# Designing a minibinder against a bacterial DUF1737 domain-containing protein

The target is a DUF1737 domain-containing protein from Bacteria.

Target sequence: MDSTRYPRYRVLTGPDDAAFCERVSEALELGYELHAGPALTTKDGLGYVAQAVVWPDGEPPLRP

Starting minibinder: SAEKARILMLNQFERLRNFLTKAAGRKMKPGDEVSDAVMAKLAASPRFRRAMGRFERAAARYGGKLSSPEDLRNLAFFKRVLAQFKALVQ

Computed backbone of the complex, before any changes:
Amino acid sequence: MDSTRYPRYRVLTGPDDAAFCERVSEALELGYELHAGPALTTKDGLGYVAQAVVWPDGEPPLRP
Amino acid sequence: SAEKARILMLNQFERLRNFLTKAAGRKMKPGDEVSDAVMAKLAASPRFRRAMGRFERAAARYGGKLSSPEDLRNLAFFKRVLAQFKALVQ
């Protein structure tokens, strides 16, 4: 098993903030594509988001 | 770090080579020429256009950190592919 590659399918999760947007943007810059719109919930009165991303074709990228 | 920069560049090379291989119907290597017909096919693909953009940005940010002969050959090759792509779409 090649543990140095990201998985083909990822669900990024975190607080609804700019840092989360940056994490999604990083995945897009690697070449992932968004899958569906984000899911939102509240956790302790704060927004919490999930965004699925999928590697479209070929081997997923190596972890830097 | 130079190792992280190299890995990021290797990811771009691998992605672009996959596009070239599929469009050309054969493996492509740094000395090869991409025909105008193959490039026209690739330029029509939104995914390929985005991959060229990602490569251009990554090469600008990280390309200077590459040092091995193989990595420099790949960098030069895909820069030529980018130039050919830009000449076609302008």

Every structure, contact and binding effect described here is a computational prediction, and none of it has been measured in the laboratory.

## D57, E33 and the target's tail

The first design carried N18R/R50H, one mutation on the binder's helix 1 and one on its helix 3. It was predicted to be strongly harmful and ranked far below the starting design, which stayed the incumbent. In the incumbent, binder N18 only just reached the target's D57, while binder R50 formed a salt bridge with the target's E33. The model could not place the mutated binder with confidence, so its new contacts can't be read. A likely factor is charge: histidine is mostly neutral near physiological pH and makes a weaker partner for E33 than arginine does.

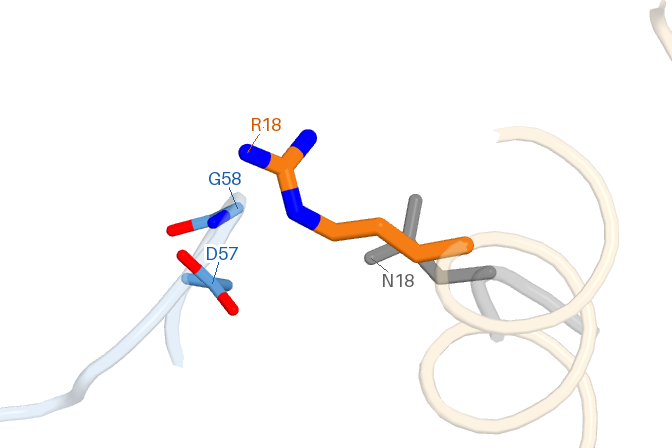
Close-up of N18R near target residues D57 and G58, with the old side chain in gray, the new one in orange and the target's residues in blue. The close-ups each come from a single predicted structure, whose polar contacts are dashed; the text counts only contacts that most of the models share.

The next design was L8W/E14N, both on helix 1. It too was predicted to be strongly harmful, and the incumbent kept its place. Binder L8 had rested against P64 at the end of the target chain, and binder E14 had held the target's R5 through a salt bridge. No trustworthy placement came out for the mutant. Asparagine has no charge to offer R5, which may explain part of the fall, though the much bulkier tryptophan at position 8 changed at the same time.

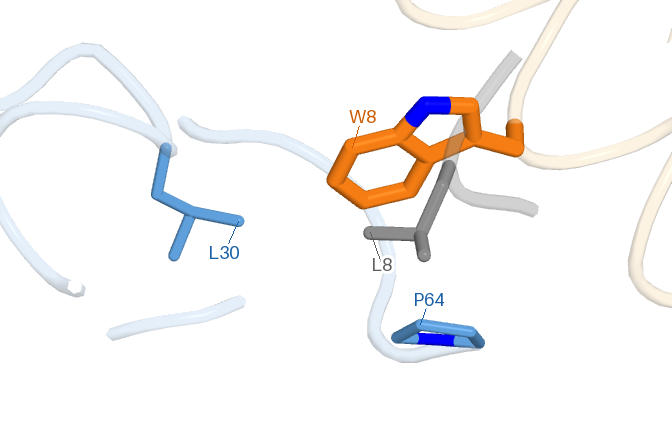
Close-up of L8W beside target residues L30 and P64.

R15E/R47H followed, again pairing helix 1 with helix 3. This design ranked far lower than the incumbent, which was retained. Binder R15 had made a hydrogen bond to the backbone of the target's D57. Binder R47 had done two jobs, packing against the target's E33 and P56 and forming a salt bridge with E33. The mutant's position on the target was too uncertain to show what replaced these contacts. The predicted loss is consistent with weakened positive charge opposite E33, but the reversal of charge at position 15 could have contributed as much.

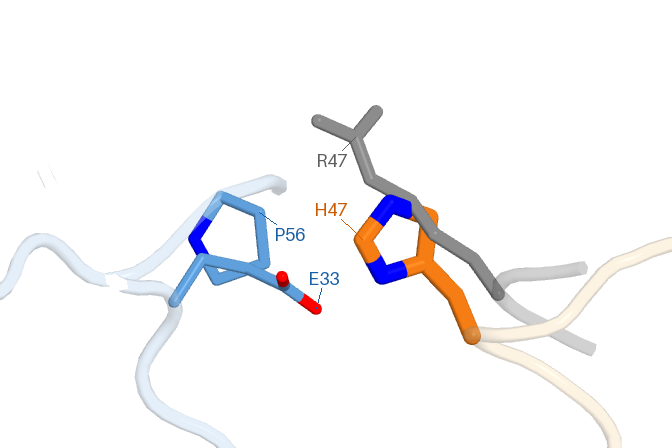
Close-up of R47H facing target residues E33 and P56.

K22L/R57E changed two more basic residues, K22 on helix 1 and R57 on helix 3. The prediction was strongly harmful, and the incumbent was unchanged. Each residue had formed a salt bridge with an acidic target residue, K22 with D57 and R57 with E29. The model lost confidence in how the mutant docked. Charge offers a plausible reason: leucine cannot pair with D57, and glutamate would be expected to repel E29. The design does not show which change cost more.

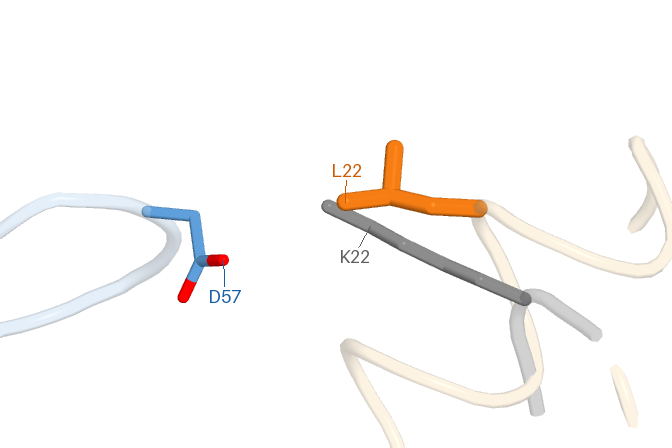
Close-up of K22L next to target residue D57.

## P61, L62 and the stretch from E29 to G31

N11Y/R54L altered helix 1 where it met the target's P61 and L62, and helix 3 where it met E29 and G31. It ranked far below the incumbent, which carried on. Binder N11 had packed on P61 and L62 and made a hydrogen bond to the backbone of L62. Binder R54 had lain against E29 and G31. With the mutant's docking unresolved, neither new side chain can be assigned a contact. Tyrosine is much larger than asparagine, so crowding at position 11 is one possible cause.

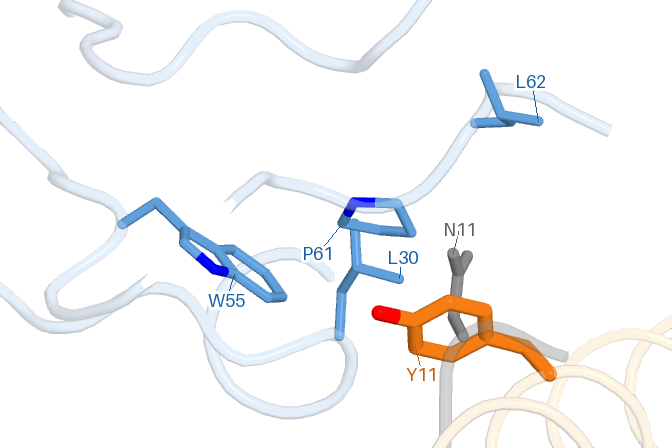
Close-up of N11Y with target residues L30, W55, P61 and L62.

N11K/Q12Y/R47M came next, with two neighbouring mutations on helix 1 and one on helix 3. It was predicted to be strongly harmful, leaving the incumbent in place. N11 again stood to lose its packing and its hydrogen bond at L62, and R47 its salt bridge with E33. Binder Q12 had made only glancing contact with the target's E29 and L30. The mutant complex was not modelled reliably. Methionine carries no charge to pair with E33, a reasonable partial explanation, but three simultaneous mutations cannot be ranked by blame.

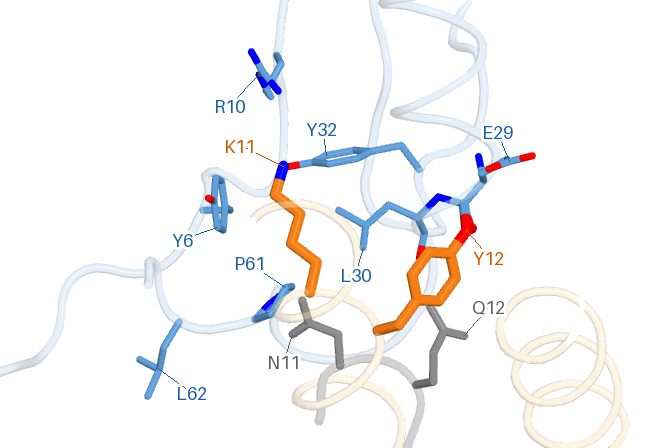
Close-up of N11K and Q12Y among target residues Y6, R10, E29, L30, Y32, P61 and L62.

N18R/R54K put a larger, charged residue at position 18 on helix 1 and exchanged one basic residue for another on helix 3. Its rank was far lower, and the incumbent remained. N18 had sat at the edge of D57, and R54 had packed on E29 and G31. The model gave no dependable view of the mutant's interface. On charge alone, neither mutation looks unfavorable beside these acidic target residues, so the old contacts don't explain the size of the predicted loss.

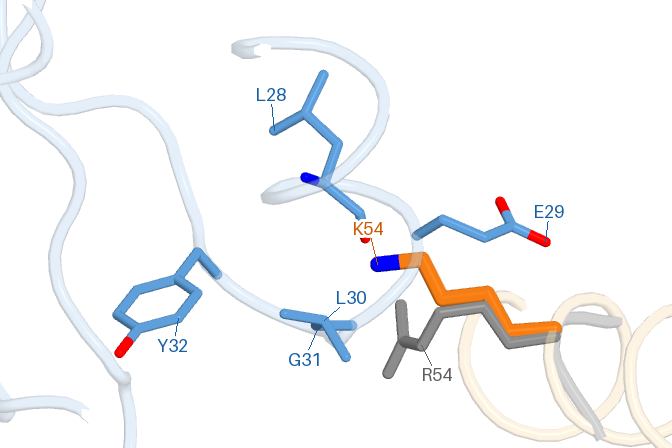
Close-up of R54K, laid onto the earlier design's pose, near target residues L28, E29, L30, G31 and Y32.

R15A/R54K kept the lysine on helix 3 and shortened position 15 on helix 1. It was predicted to be strongly harmful, so the incumbent held. R15 had supplied the hydrogen bond to the D57 backbone, and R54 the packing on E29 and G31. Once more, the mutant could not be docked with assurance. Alanine's side chain cannot make a hydrogen bond, which may have mattered, although R54K was present too.

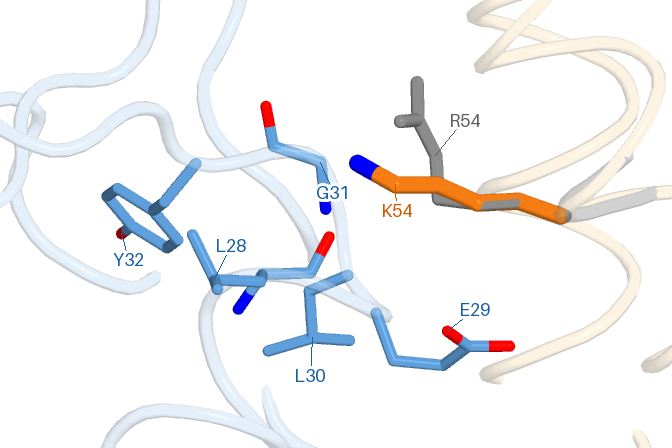
Close-up of R54K, laid onto the earlier design's pose, with target residues L28, E29, L30, G31 and Y32.

## Helix 1's start, helix 4 and the E29 side

E3A/N74T changed a residue near the start of helix 1 and another on helix 4. This design was predicted to be helpful; it ranked higher and became the incumbent. Neither position had a steady contact with the target before or after mutation. The contacts therefore give no reason for the gain, and the two mutations cannot be separated.

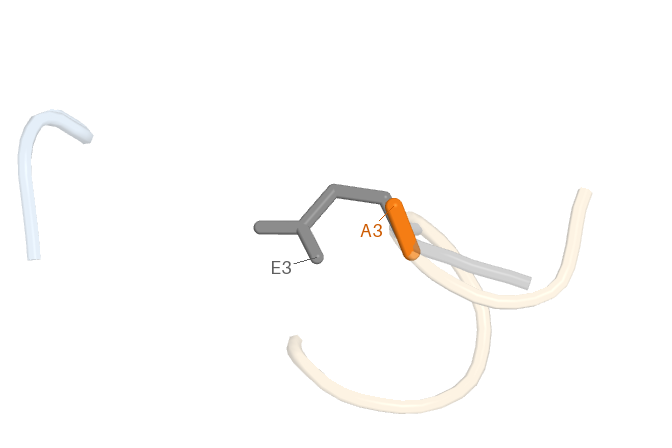
Close-up of E3A, with no target residue close enough to be drawn.

R54A/A58H placed two mutations on helix 3, four residues apart. It was predicted to be helpful and ranked above the incumbent, so it took over that role. A54 kept only a marginal contact with the target's E29, where R54 had packed on both E29 and G31. Binder position 58, previously without a steady target contact, now packed on E29 through histidine. On helix 1, N18 gained a hydrogen bond to D57, while R15 lost its hydrogen bond to that residue's backbone. Histidine's larger side chain could plausibly have made up for some of the surface lost at position 54, but the pair was only tested together.

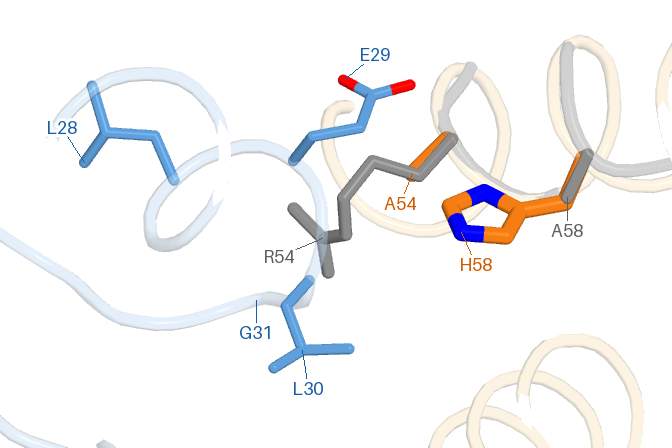
Close-up of R54A and A58H around target residues L28, E29, L30 and G31.

## Position 15 and its charged neighbours

R15Y/R57A was built on that new incumbent, with one mutation on helix 1 and one on helix 3. It was predicted to be strongly harmful, and the incumbent stayed. By now R15 made only slight contact with the target's E29, L30 and G31, whereas R57 still held E29 in a salt bridge. The mutant's pose was not reliable enough to interpret. Alanine removes the positive charge facing E29, a likely contributor, while the effect of the aromatic ring at position 15 remains unresolved.

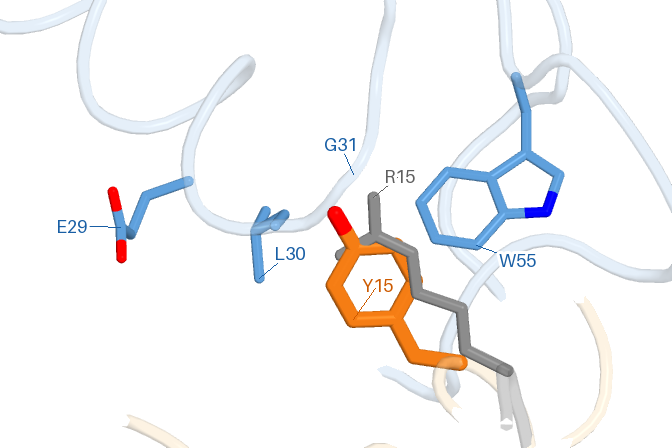
Close-up of R15Y near target residues E29, L30, G31 and W55.

E14I/R15H mutated adjacent positions on helix 1. It ranked far lower, and the incumbent was kept. E14 had formed the salt bridge with the target's R5, and R15 had touched E29, L30 and G31 lightly. What the new side chains did is unknown, because the complex was not predicted with confidence. Isoleucine is hydrophobic and uncharged, so the loss of E14's attraction to R5 is a reasonable suspect.

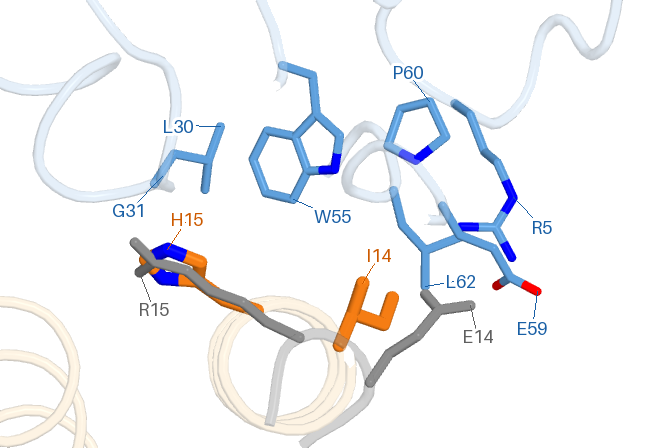
Close-up of E14I and R15H with target residues R5, L30, G31, W55, E59, P60 and L62.

R47Y/R61Y introduced two tyrosines on helix 3. The design was predicted to be strongly harmful and did not displace the incumbent. Here the contacts could be followed. Y47 still packed on the target's E33 and made a hydrogen bond to the backbone of L34, but R47's salt bridge with E33 and its packing on P56 were gone. Position 61 had no steady target contact with either residue. Elsewhere, binder R15 gained hydrogen bonds to the backbones of L28 and E29 and packed on G31. Against that, the salt bridges from E14 to R5 and from R50 to E33 disappeared, as did N18's hydrogen bond to D57. Tyrosine's lack of positive charge opposite E33 probably contributed.

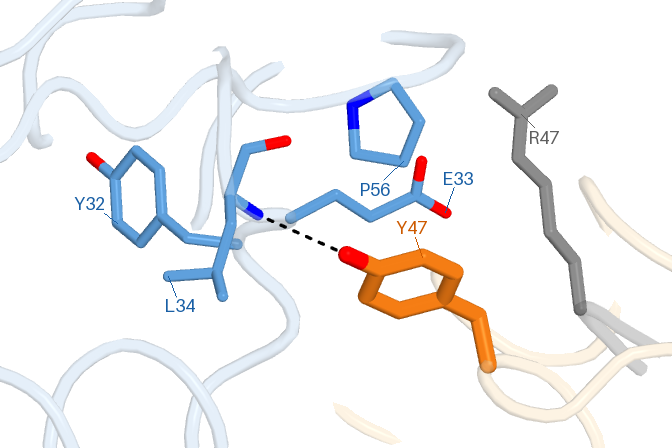
Close-up of R47Y beside target residues Y32, E33, L34 and P56.

R15Y/K22E altered two basic positions on helix 1. It was predicted to be strongly harmful, with no change of incumbent. R15 had offered only light contact around E29, L30 and G31, but K22 had both packed on D57 and formed a salt bridge with it. The mutant's contacts could not be established. Glutamate at position 22 would place like charges near each other, a probable source of trouble alongside the untested share of R15Y.

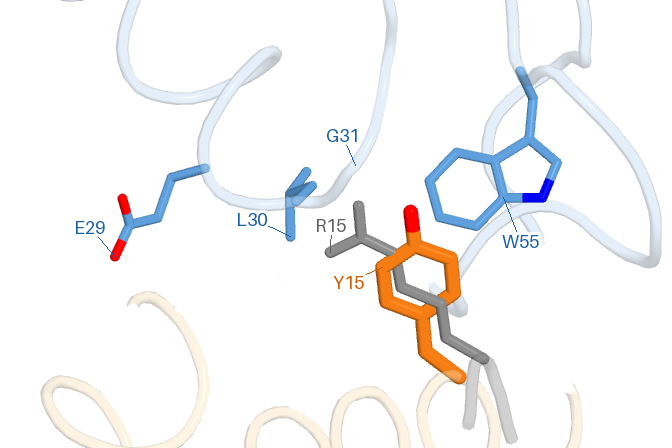
Close-up of R15Y facing target residues E29, L30, G31 and W55.

## L30, W55 and the return to E33

R15Q/A54R/L88A changed helix 1, restored the starting arginine at position 54 on helix 3, and trimmed a residue on helix 4. It was predicted to be helpful, ranked higher and became the incumbent. Q15 made a hydrogen bond to the backbone of the target's L30 and packed on W55, where R15 had made only weak contact with E29, L30 and G31. R54 once again packed on E29 and G31, now alongside H58. Position 88 had no steady target contact before or after. Glutamine's polar, uncharged side chain seems to suit this spot, though the gain belongs to the three mutations together.

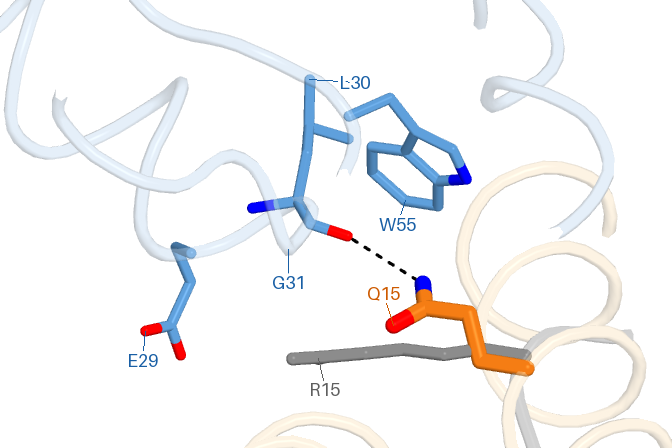
Close-up of R15Q with target residues E29, L30, G31 and W55.

N11Y/E14W/R54K placed two aromatic residues on helix 1 and lysine on helix 3. It ranked far below the new incumbent, which was retained. The mutations replaced N11's packing on P61 and L62 and its hydrogen bond to L62's backbone, E14's salt bridge with R5, and R54's packing on E29 and G31. Their replacements had no reliably predicted contacts. Tryptophan cannot supply the negative charge that had faced R5, one likely factor among three changes.

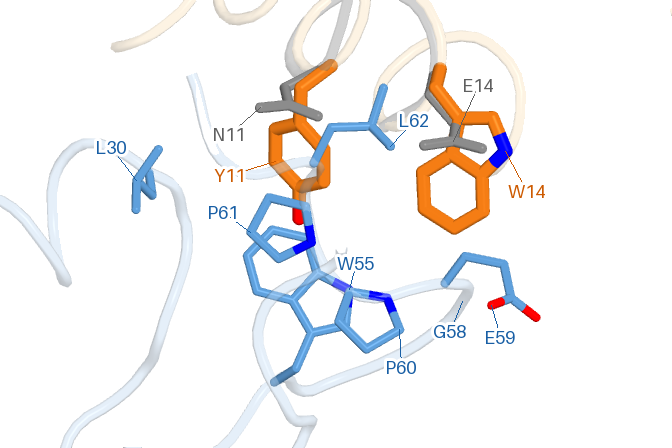
Close-up of N11Y and E14W, laid onto the earlier design's pose, among target residues L30, W55, G58, E59, P60, P61 and L62.

Q12H/A83E changed helix 1 and the distant helix 4. It was predicted to be strongly harmful, and the incumbent stood. Q12's faint contact with the target's E29 and L30 vanished with histidine, and position 83 had no steady target contact in either form. Binder H58 gained a hydrogen bond to E29, while L8 lost its packing on P64. These modest shifts do not account for so large a predicted drop.

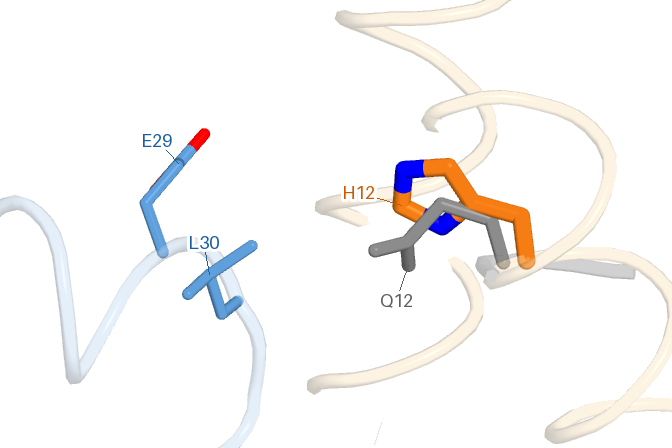
Close-up of Q12H near target residues E29 and L30.

Q15S/R47I revisited helix 1 and helix 3. It ranked far lower than the incumbent, which was not replaced. S15 lost the hydrogen bond to L30's backbone and kept only a trace of contact with W55. I47 lost the salt bridge with E33 and most of the packing on E33 and P56. Binder Q12 did gain a hydrogen bond to L30's backbone. Isoleucine cannot offer E33 a positive charge, which probably hurt, but serine's shorter side chain may have added to the loss.

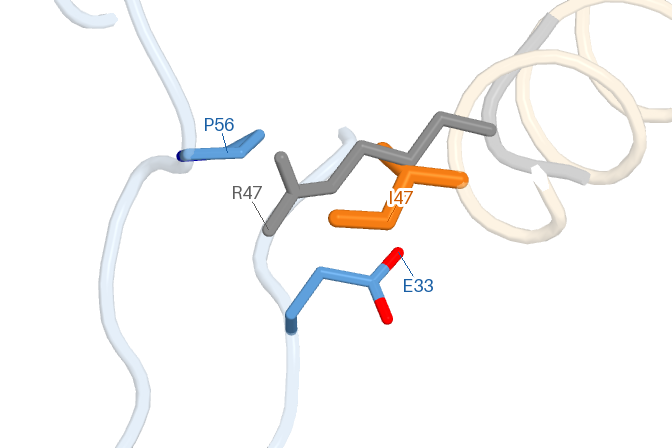
Close-up of R47I next to target residues E33 and P56.

## The final interface

The best design overall was the one that introduced R15Q/A54R/L88A. It was predicted to rank far above the starting design, with a confident interface. It differs from the start by E3A, R15Q, A58H, N74T and L88A; position 54 is arginine in both.

Final design: SAAKARILMLNQFEQLRNFLTKAAGRKMKPGDEVSDAVMAKLAASPRFRRAMGRFERHAARYGGKLSSPEDLRTLAFFKRVLAQFKAAVQ

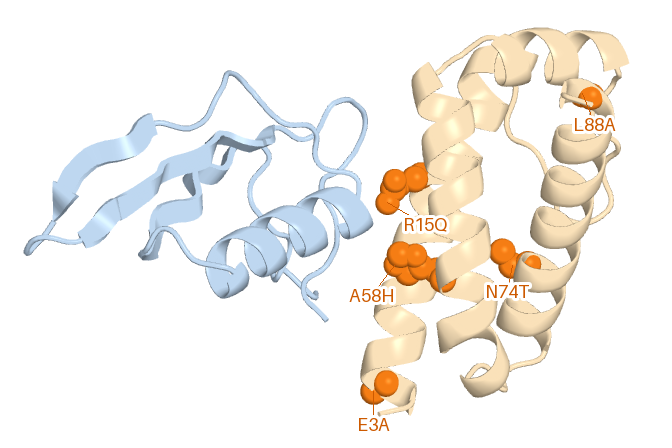
The whole final complex, with the target in pale blue, the binder in pale orange and the side chains that differ from the start as orange spheres.

## What this target wants from a binder

The predictions favor a binder that matches the target's charges. On helix 3, R47 and R50 face E33, and R57 faces E29. On helix 1, K22 faces D57, and E14 supplies the negative charge for R5. Every tested replacement that removed or weakened one of these charges, or reversed it, appeared in a design predicted to be strongly harmful. Each came with another mutation, so the pattern is suggestive rather than proof for any single position.

Between the charged contacts, the predictions favor keeping N11 against P61 and L62; the larger tyrosine and lysine appeared only in lower-ranked designs. K4, I7 and L8 line the surface near the target's tail. K4 and I7 were never varied, and L8 was tested only as tryptophan, so their tolerance is largely unknown.

Position 15 favors glutamine, which reaches both L30 and W55 in the final model. Alanine, serine, glutamate, histidine and tyrosine there all accompanied large predicted losses, always with a second mutation. H58 adds useful-looking contact with E29. R54 sits well beside it, but its importance is less certain: alanine at 54 was part of a helpful design, while leucine and lysine appeared only in harmful combinations.

The safest course suggested by the predictions is to avoid neutral or acidic replacements opposite E29, E33 and D57, loss of the negative charge opposite R5, and added bulk at N11. N18 is best left alone for now, since arginine there appeared only in harmful pairs. Positions away from the target also deserve care: E3A, N74T and L88A belonged to helpful designs and A83E to a harmful one, with no contact that explains why.